The target is a thioredoxin domain-containing protein from Bacteroidota, and the sequence shown may be one domain of it. The binder is an antibody Fv, a heavy and a light variable domain. Every structure and every binding effect described here is computed by a model, not measured in a laboratory.

Target sequence: MEEWMINILQVRYKRNSVRRFHYLIILCLIFTGCESPKSNITNSDLHQAWQASLRDGKPIFIDFYTDWCRPCKVMDREVYSQQEIGDYLSNYYHAVKFNPEETKGVEAFGETFELDDGLGVNTFIYFATQSQFRGYPTAVILSSEGELLWFHTGYLTKGELLLALKSHN

Starting design: VH: EVQLVESGAEVKKPGSSVKVSCKASGGFSDIPVLSWVRQAPGQGLEWMGGINPKKGTANYAQKFQGRVTITADRSTSTVYMELSGLRSEDTAVYYCARLAISSKRGLSDLWGRGTLVTVSS VL: QSVLTQPPSASGTPGQRVTISCSGSSSKLRFNLWYWYQQLPGTAPKLLIYRNDFRPSGVPDRFSGSKSGTSASLAISGLRSEDEADYYCATYNLPRKIFVFGGGTKLTVL

Structure prediction before any mutation:
């Protein structure tokens, strides 16, 4: 078993069980590339998440990140990649990844949010945190009406994130 | 280091205009917005407006809308504030400033020395 | 626009903790970011607190800011004679891109 896993990148076809395992891994590599497990938050469109939230009443979960934020990348790899996190978010939330440094404009909650030249970020992050934003990553849970239900600054373990998610749906 | 160098003191008559300049000695690279703030003698601070000097877009306080114009000349790294229809209550020190509204770079504020504009009849 | 109200004066003795309040009347101030400036006599203002509670490099940690609803406070602990100055709160309104100063508070150190 471990020789199989050690040789995943050095494919050795010997038996049917090896073939099934490598076929699934090869299929994954073809479609997703040779990267670490990706975040299960795949929806980056806040407007769509808000519209869906209005239809079904589920709250909105927002992961605020930047491309230069190393703890954000660690959290994507170690927390958001976990199936239990992805399942809970997909079942009980409309989850969004939001880069406020690269989002020039978005309409949500009946308002328009633009990138502010002086602040260097889209003002949605201050709306979402009631002006409490301090740094990345920042996780936020909003109601369908944009009411702040919960937020956290900094890294969250899987257990901490699940507790928060279960407490606010 | 960036410095903000303002033009000299001015004495003006009521009904005229004044144009104060503010040169950013290190250019505009660390000045996403440059503001004008005035202070009448013995009074508090008043924000008049601000400009993104790279884009040339300006925002004004409602009190000054229609009387103040803020412009930027990128070739000389200079911002101008022009106030029209001067009255005696416009007598004040006029500061240009980076107010450190914020960016990801971490900030200090930066102020010019102030330009005294005296409006006398 | 919102008017920011500060007490016109405050006082304390060396070593004491003094707070200076700043309040606005508009519920739309929940989006605003809060700033505090110190102005020594005859000088330009100097930033003490930005974005509610951050201190610039070189500002002592005995200066602290806080925000509650549509209000902000500046606290000065371990008061010193050199703290005698005018103190201005200010707010930045994000939707309108407008900066507004309070009326100022003259702090006297007795």
């Amino acid at each position: 078993m471990e020789e199989w896993m050690i040789n995943i990148l050095q494919v050795r076809y010997k038996r049917n069980s090896v073939r099934r395992f490598h076929y699934l891994i090869i299929l994954c590599l073809i479609f997703t590339g040779c990267e670490s497990p990706k975040s299960n938050i795949t929806n980056s469109d806040l407007h769509q998440a808000w519209q869906a939230s209005l239809r079904d009443g589920k709250p909105i979960f927002i992961d605020f990140y930047t491309d230069w934020c190393r703890p954000c990348k660690v959290m994507d790899r170690e927390v958001y990649s976990q199936q239990e996190i992805g399942d809970y978010l997909s079942n009980y939330y409309h989850a969004v990844k939001f880069n406020p440094e690269e989002t020039k404009g978005v309409e949500a909650f009946g308002e328009t949010f633009e990138l502010d030249d002086g602040l260097g970020v889209n003002t949605f992050i201050y709306f979402a945190t009631q002006s409490q934003f301090r740094g990345y990553p920042t996780a936020v849970i909003l109601s369908s009406e944009g009411e702040l239900l919960w937020f956290h600054t900094g890294y969250l373990t899987k257990g901490e994130l699940l507790l928060a998610l279960k407490s606010h749906n | 280091e960036v410095q903000l160098v303002e033009s000299g003191a001015e004495v003006k008559k009521p009904g005229s205009s004044v144009k104060v300049s503010c040169k950013a000695s290190g250019g505009f690279s660390d000045i996403p917005v440059l503001s004008w703030v005035r202070q009448a003698p013995g009074q508090g601070l008043e924000w008049m407006g601000g400009i993104n000097p790279k884009k040339g877009t300006a925002n004004y306080a409602q009190k000054f809308q229609g009387r103040v114009t803020i412009t930027a000349d990128r070739s000389t790294s200079t911002v101008y504030m022009e106030l029209s229809g001067l009255r005696s209550e416009d007598t004040a020190v006029y500061y240009c400033a980076r107010l450190a509204i914020s960016s990801k770079r971490g900030l200090s504020d930066l102020w010019g020395r102030g330009t005294l504009v005296t409006v006398s009849s | 626009q919102s008017v920011l109200t500060q007490p016109p004066s405050a006082s304390g003795t060396p070593g004491q903790r003094v707070t200076i309040s700043c309040s606005g009347s508009s519920s739309k101030l929940r989006f605003n970011l809060w700033y505090w400036y110190q102005q020594l006599p005859g000088t330009a203002p100097k930033l003490l607190i930005y974005r509610n509670d951050f201190r610039p490099s070189g500002v002592p940690d005995r200066f602290s800011g806080s925000k509650s609803g549509t209000s902000a406070s500046l606290a000065i602990s371990g008061l010193r004679s050199e703290d005698e100055a005018d103190y201005y709160c200010a707010t930045y309104n994000l939707p309108r891109k407008i900066f507004v100063f309070g009326g100022g508070t003259k702090l006297t150190v007795l």

Residues are numbered sequentially along each chain as shown, so antibody positions may differ from standard schemes. Binder residues carry the prefix H: or L: for heavy or light chain; target residues are called target residues.

The site combines a helix, a strand and several loops. The helix offers target Thr123, Tyr126 and Phe127. The strand runs from target Glu111 to Glu114, and the loop after it holds target Asp116, Asp117, Gly118 and Leu119. Nearby loops add target Gln130, Ser131, Phe133, Arg134 and Glu147. The surface is therefore largely acidic, with greasy and aromatic patches and one arginine. In the starting model, the heavy chain mostly meets the Asp117 to Leu119 loop, while the light chain covers the helix, Ser131 and Arg134.

### Variant 1: H:Ile101Trp and L:Asp53Pro

H:Ile101 sits in CDR-H3 and L:Asp53 in CDR-L2. What happens when the first becomes a large aromatic and the second loses its charge?

Prediction: the pair is damaging, and the starting design remains the best design so far. H:Ile101 rests against target Leu119, but H:Trp101 finds no lasting contact. L:Asp53 forms a salt bridge with target Arg134, which uncharged proline cannot make; that loss probably contributes. Because the mutations come together, their shares cannot be separated.

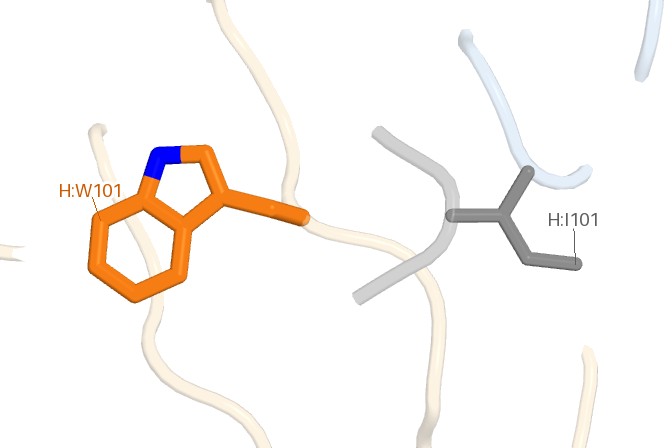
H:Ile101Trp in close-up, with the old binder laid onto the new pose: the old side chain is gray, the new one orange, and target residues are blue where drawn, though none is close enough here. Throughout, dashed lines are the polar contacts of just the one model drawn; a bond that most other predictions lack is treated as absent in the text.

### Variant 2: H:Ile101Met and L:Leu94Ile

The same CDR-H3 position now takes a flexible methionine, while L:Leu94 in CDR-L3 becomes its branched isomer. Is this pair a help or a hindrance?

Prediction: this variant is a better predicted binder, and both mutations are carried forward. The contacts do not explain why. H:Met101 only grazes target Gly118, where H:Ile101 met target Leu119. L:Ile94 keeps the neighbors of L:Leu94, namely target Leu119, Thr123 and Tyr126. The gain belongs to the pair, not to either mutation alone.

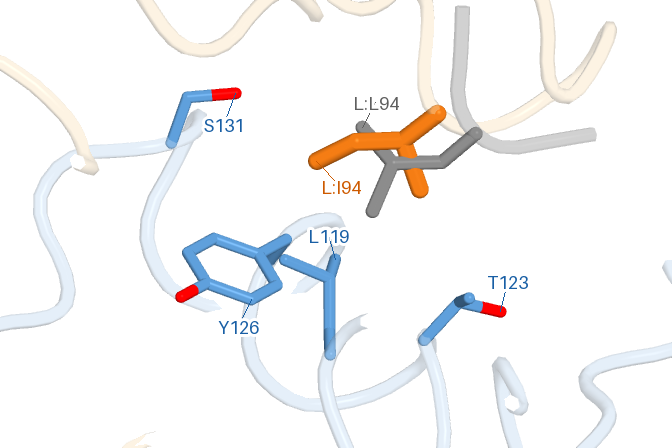
L:Leu94Ile in close-up, with target Leu119, Thr123, Tyr126 and Ser131.

### Variant 3: H:Met101Gln and L:Ile98Val

Does CDR-H3 position 101 need a greasy side chain? This variant tries polar glutamine there and trims L:Ile98, in CDR-L3, to valine.

Prediction: the two mutations are tolerated, with no clear change, and the best design so far stays as it is. H:Gln101 has the same marginal contact with target Gly118 as H:Met101. Neither L:Ile98 nor L:Val98 reaches the target in a lasting way. With so little contact at either position, a small effect is unsurprising.

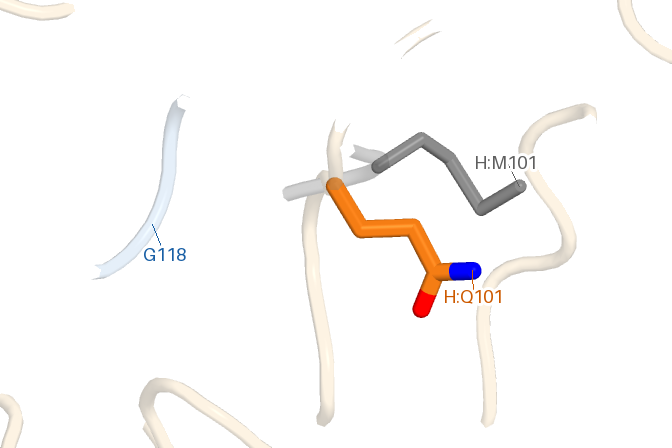
H:Met101Gln in close-up, with target Gly118.

### Variant 4: L:Asn32Ser

L:Asn32 lies in CDR-L1. How much does the model care if it shrinks to serine, which is also polar?

Prediction: very little; the variant is about as likely to bind as its parent, by the model, and is not adopted. Both side chains make only slight contact with target Ser131. The likely reason is that a small polar residue replaces another at a spot where little is at stake.

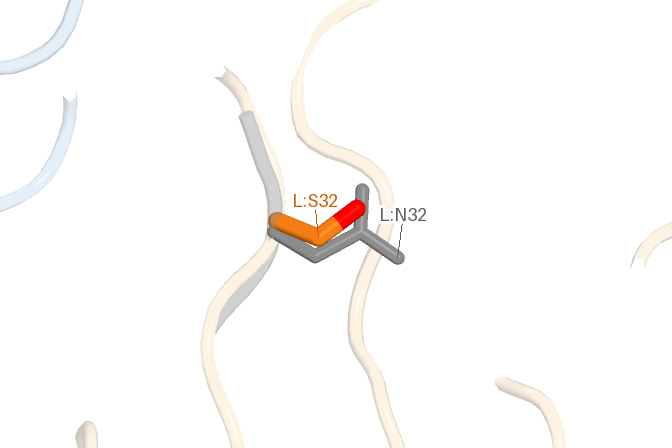
L:Asn32Ser in close-up; no target residue is close enough to be drawn.

### Variant 5: H:Lys55Arg and L:Leu33Phe

One mutation keeps a positive charge in CDR-H2; the other puts an aromatic ring in CDR-L1. Can the interface absorb both?

Prediction: it cannot, and the variant is a far poorer predicted binder. The best design so far is unchanged. H:Arg55 keeps the salt bridge with target Asp117 but loses the closer packing of H:Lys55. L:Phe33 still meets target Leu119 and Tyr126 and adds Ser131. Yet the whole pose shifts, and L:Tyr92 loses its hydrogen bond to target Asp116 and its contact with Leu119. Phenylalanine's bulk may force the shift, but the pairing leaves this unproven.

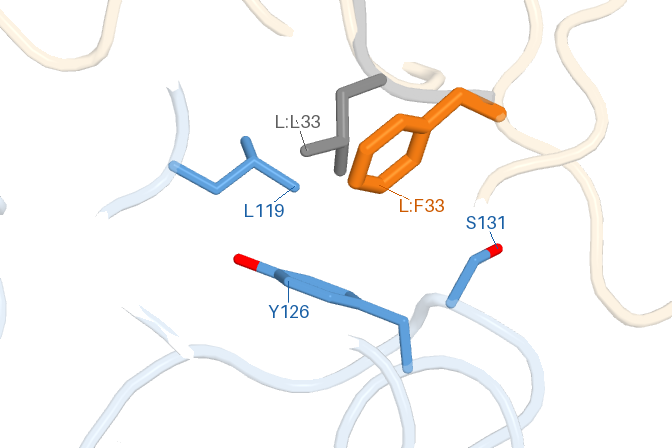
L:Leu33Phe in close-up, with target Leu119, Tyr126 and Ser131.

### Variant 6: H:Val33Leu and H:Ser102Ile

Two heavy-chain residues grow: H:Val33 in CDR-H1 and H:Ser102 in CDR-H3. Does more greasy surface bring more binding?

Prediction: the opposite, as this pair is strongly damaging and is set aside. H:Val33 touches target Asp117, and H:Ser102 lightly meets target Gly118 and Leu119; both replacements lose these contacts. New light-chain contacts with target Phe127 and the backbone of Gln130 do not make up for it in the model. The larger side chains perhaps fit poorly here, though which one matters more is unknown.

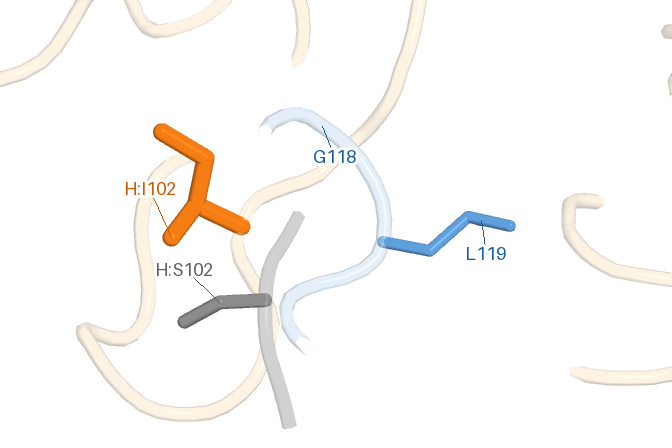
H:Ser102Ile in close-up, with target Gly118 and Leu119.

### Variant 7: L:Tyr92Ala

L:Tyr92 is in CDR-L3. What is its side chain worth when nearly all of it is removed?

Prediction: the mutation is damaging, and tyrosine stays. L:Tyr92 hydrogen-bonds to target Asp116 and lies against both Asp116 and Leu119; L:Ala92 does neither. The pose also shifts, and H:Asn52 and H:Lys55 lose their polar contacts with target Asp117. Some new contacts form, including one between L:Phe31 and target Phe127, without rescuing the prediction. Alanine is probably just too small, and lacks the polar group, to replace what is lost.

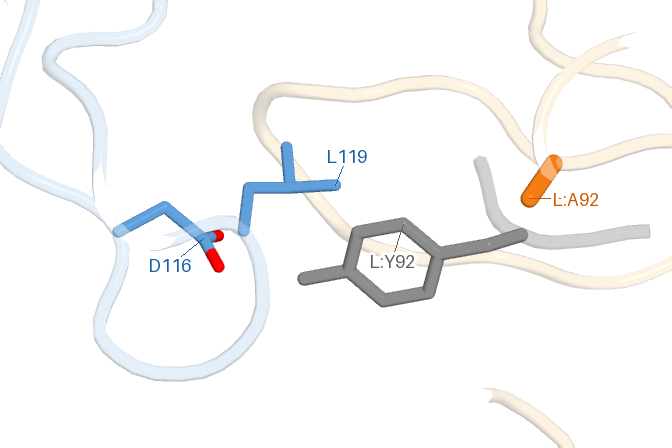
L:Tyr92Ala in close-up, with target Asp116 and Leu119.

### Variant 8: L:Leu33Met

CDR-L1 position 33 returns, this time alone. Will a longer, flexible greasy side chain serve as well as leucine?

Prediction: no, this is a poorer predicted binder, and L:Leu33 is kept. Leucine sits against target Leu119 and Tyr126. Methionine keeps Tyr126 but exchanges Leu119 for Ser131. A plausible reason is that a greasy side chain gains less beside polar serine than beside leucine.

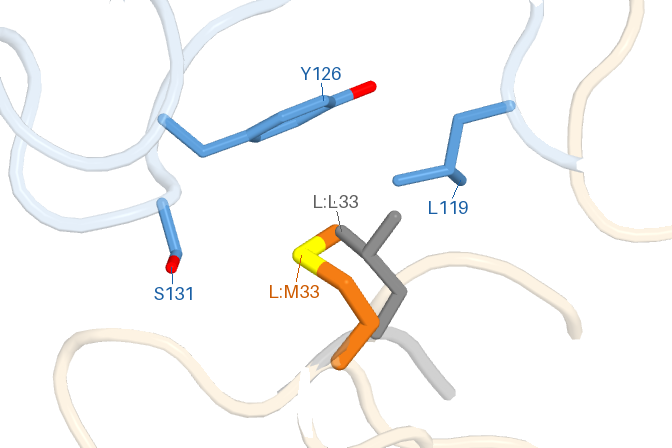
L:Leu33Met in close-up, with target Leu119, Tyr126 and Ser131.

### Variant 9: L:Arg51Ile and L:Phe54Trp

Both positions are in CDR-L2. One mutation removes a charge, and the other enlarges an aromatic ring. What is the net effect?

Prediction: the variant is less likely to bind, by the model, so neither mutation is kept. L:Arg51 hydrogen-bonds to target Tyr126, while L:Ile51 merely brushes it. L:Trp54 still lies against target Arg134, as L:Phe54 does. The lost hydrogen bond, which isoleucine's side chain cannot form, is the likelier cause, but tryptophan is not cleared.

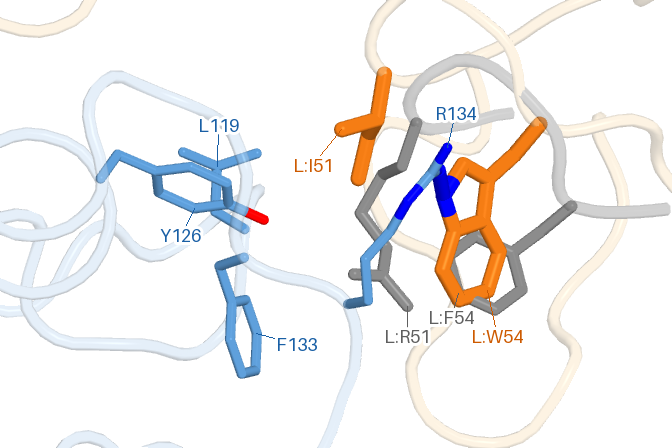
L:Arg51Ile and L:Phe54Trp in close-up, with target Leu119, Tyr126, Phe133 and Arg134.

### Variant 10: L:Phe31Tyr

L:Phe31 sits in CDR-L1. This mutation keeps the ring and adds one hydroxyl. Is that enough to matter?

Prediction: yes, it is advantageous, and L:Tyr31 joins the best design so far. L:Phe31 has only a faint contact with target Ser131. L:Tyr31 hydrogen-bonds to target Glu111 and rests against Tyr126 and Phe127. Around it, L:Arg30 gains a salt bridge with Glu111, and the backbone of L:Asn32 hydrogen-bonds to Ser131. Tyrosine probably suits this spot because it is both aromatic and polar, beside aromatic and acidic neighbors.

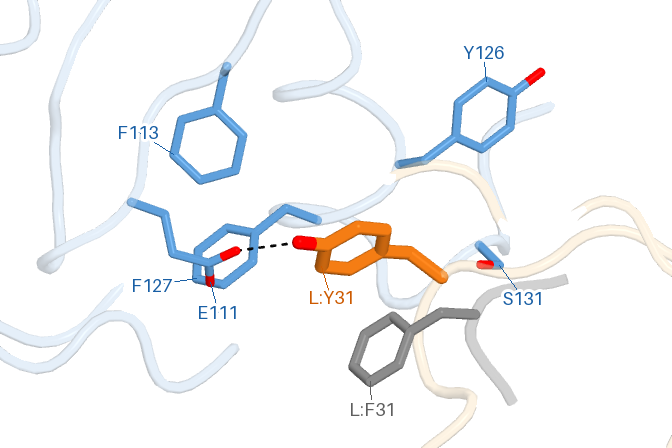
L:Phe31Tyr in close-up, with target Glu111, Phe113, Tyr126, Phe127 and Ser131.

### Variant 11: L:Pro95Ile and L:Lys97Leu

Two CDR-L3 residues become greasy, and one of them gives up a positive charge facing an acidic surface. Is the trade worthwhile?

Prediction: it is, since the pair makes a better predicted binder and both mutations are carried forward. L:Pro95 has no lasting contact, whereas L:Ile95 settles against target Glu111 and Phe113. L:Lys97 gives up its salt bridge with target Glu114, and L:Leu97 makes only light contacts. Elsewhere, L:Asn52 and L:Lys67 gain hydrogen bonds to target Ser131, while L:Arg30 loses its salt bridge with Glu111. Greasy contact with Phe113 may outweigh the lost charge pair, but the mutations are not tested separately.

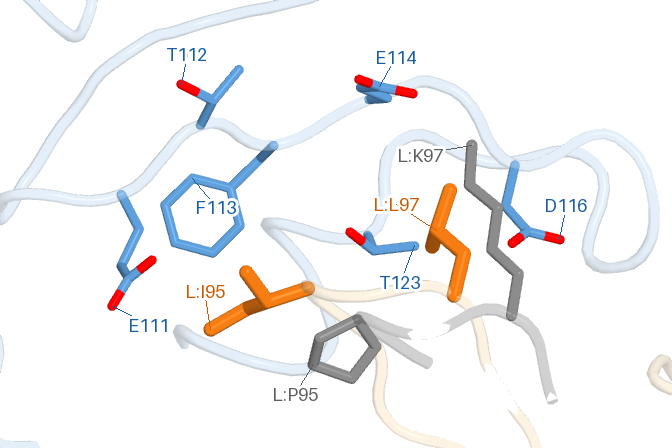
L:Lys97Leu and L:Pro95Ile in close-up, with target Glu111, Thr112, Phe113, Glu114, Asp116 and Thr123.

### Variant 12: H:Asn52Ser and L:Ile94Val

Both replacements are smaller but similar in kind, one in CDR-H2 and one in CDR-L3. Does the trimming cost anything?

Prediction: nothing clear; the pair is tolerated, and the best design so far keeps H:Asn52 and L:Ile94. H:Ser52 retains the hydrogen bond to target Asp117 but not the packing. L:Val94 retains its backbone hydrogen bond to target Thr123 and its contacts with Thr123 and Tyr126, losing only Phe127. The preserved chemistry likely explains the small effect.

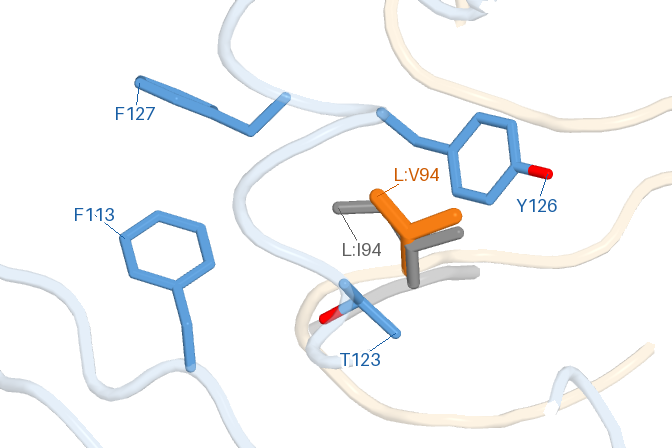
L:Ile94Val in close-up, with target Phe113, Thr123, Tyr126 and Phe127.

### Variant 13: L:Leu33Ile

Can isoleucine stand in for leucine at CDR-L1 position 33?

Prediction: it can, with predicted binding about the same, though the best design so far retains leucine. L:Ile33 meets target Leu119 and Tyr126, just as L:Leu33 does. Nearby, L:Arg51 gains a hydrogen bond to the backbone of target Phe133, while L:Lys67 loses one to Ser131. Similar size and greasiness probably account for the match.

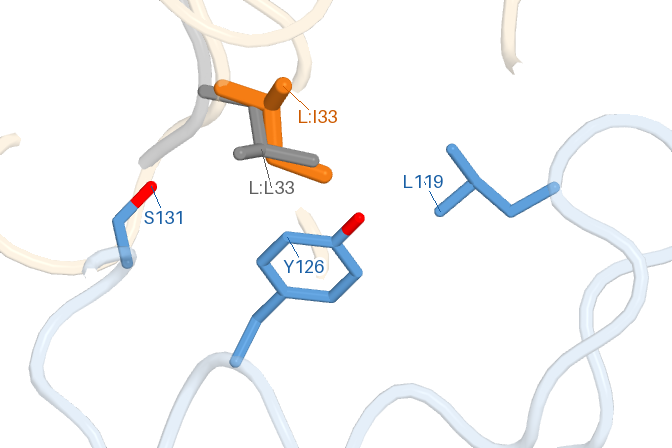
L:Leu33Ile in close-up, with target Leu119, Tyr126 and Ser131.

### Variant 14: H:Met101Leu and L:Tyr92Lys

CDR-H3 position 101 takes another greasy residue, and L:Tyr92 in CDR-L3 becomes a positively charged one. Does the interface hold?

Prediction: it holds, with no clear gain or loss, and the best design so far is unchanged. H:Leu101 meets target Gly118 and Leu119, as H:Met101 now does. L:Lys92 replaces tyrosine's hydrogen bond to target Asp116 with a salt bridge and still touches Leu119. Opposite charges offer a reasonable substitute for the hydrogen bond.

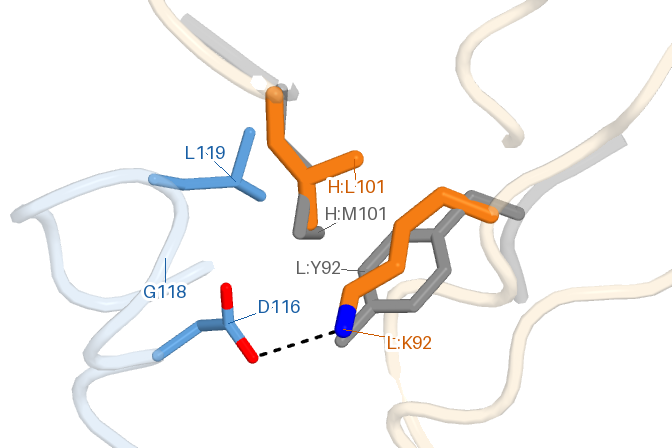
L:Tyr92Lys and H:Met101Leu in close-up, with target Asp116, Gly118 and Leu119.

### The overall best design

The overall best is the design reached with L:Pro95Ile and L:Lys97Leu, which also carries H:Ile101Met, L:Leu94Ile and L:Phe31Tyr. It is a far better predicted binder than the starting design, and the model is confident of its interface. Whether it truly binds is unknown.

Final design: VH: EVQLVESGAEVKKPGSSVKVSCKASGGFSDIPVLSWVRQAPGQGLEWMGGINPKKGTANYAQKFQGRVTITADRSTSTVYMELSGLRSEDTAVYYCARLAMSSKRGLSDLWGRGTLVTVSS VL: QSVLTQPPSASGTPGQRVTISCSGSSSKLRYNLWYWYQQLPGTAPKLLIYRNDFRPSGVPDRFSGSKSGTSASLAISGLRSEDEADYYCATYNIIRLIFVFGGGTKLTVL

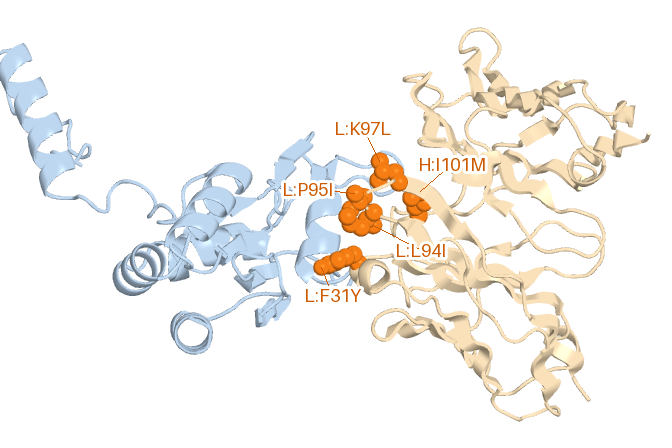
The whole final complex, with the target pale blue, the binder pale orange, and the side chains that differ from the start shown as orange spheres.

### What this target wants from a binder

The predictions favor polar or positive side chains facing the acidic loop. At L:92, tyrosine or lysine can engage target Asp116 and still touch Leu119; alanine is too small. H:Lys55 and H:Asn52 both engage Asp117, and serine seems acceptable at H:52.

Against target Leu119 and Tyr126, L:33 favors leucine or isoleucine. Methionine is predicted to be worse, and phenylalanine fares badly in a pair. L:94 suits a branched greasy residue, isoleucine or valine. L:31 favors tyrosine over phenylalanine, although its hydrogen bond to Glu111 is absent from the final contacts, where it rests against Phe127 and Gln130. Isoleucine at L:95 reaches Phe113, but its benefit is tied to leucine at L:97.

In CDR-L2, L:Arg51 and L:Asp53 are worth keeping for their polar contacts with Tyr126 and Arg134, though each was changed only alongside another residue. H:101 is permissive toward methionine, glutamine and leucine, while tryptophan appears only in a poorer pair. Enlarging H:33 and H:102 together is best avoided. Overall, the predictions favor matching charge and shape locally over simply adding bulk.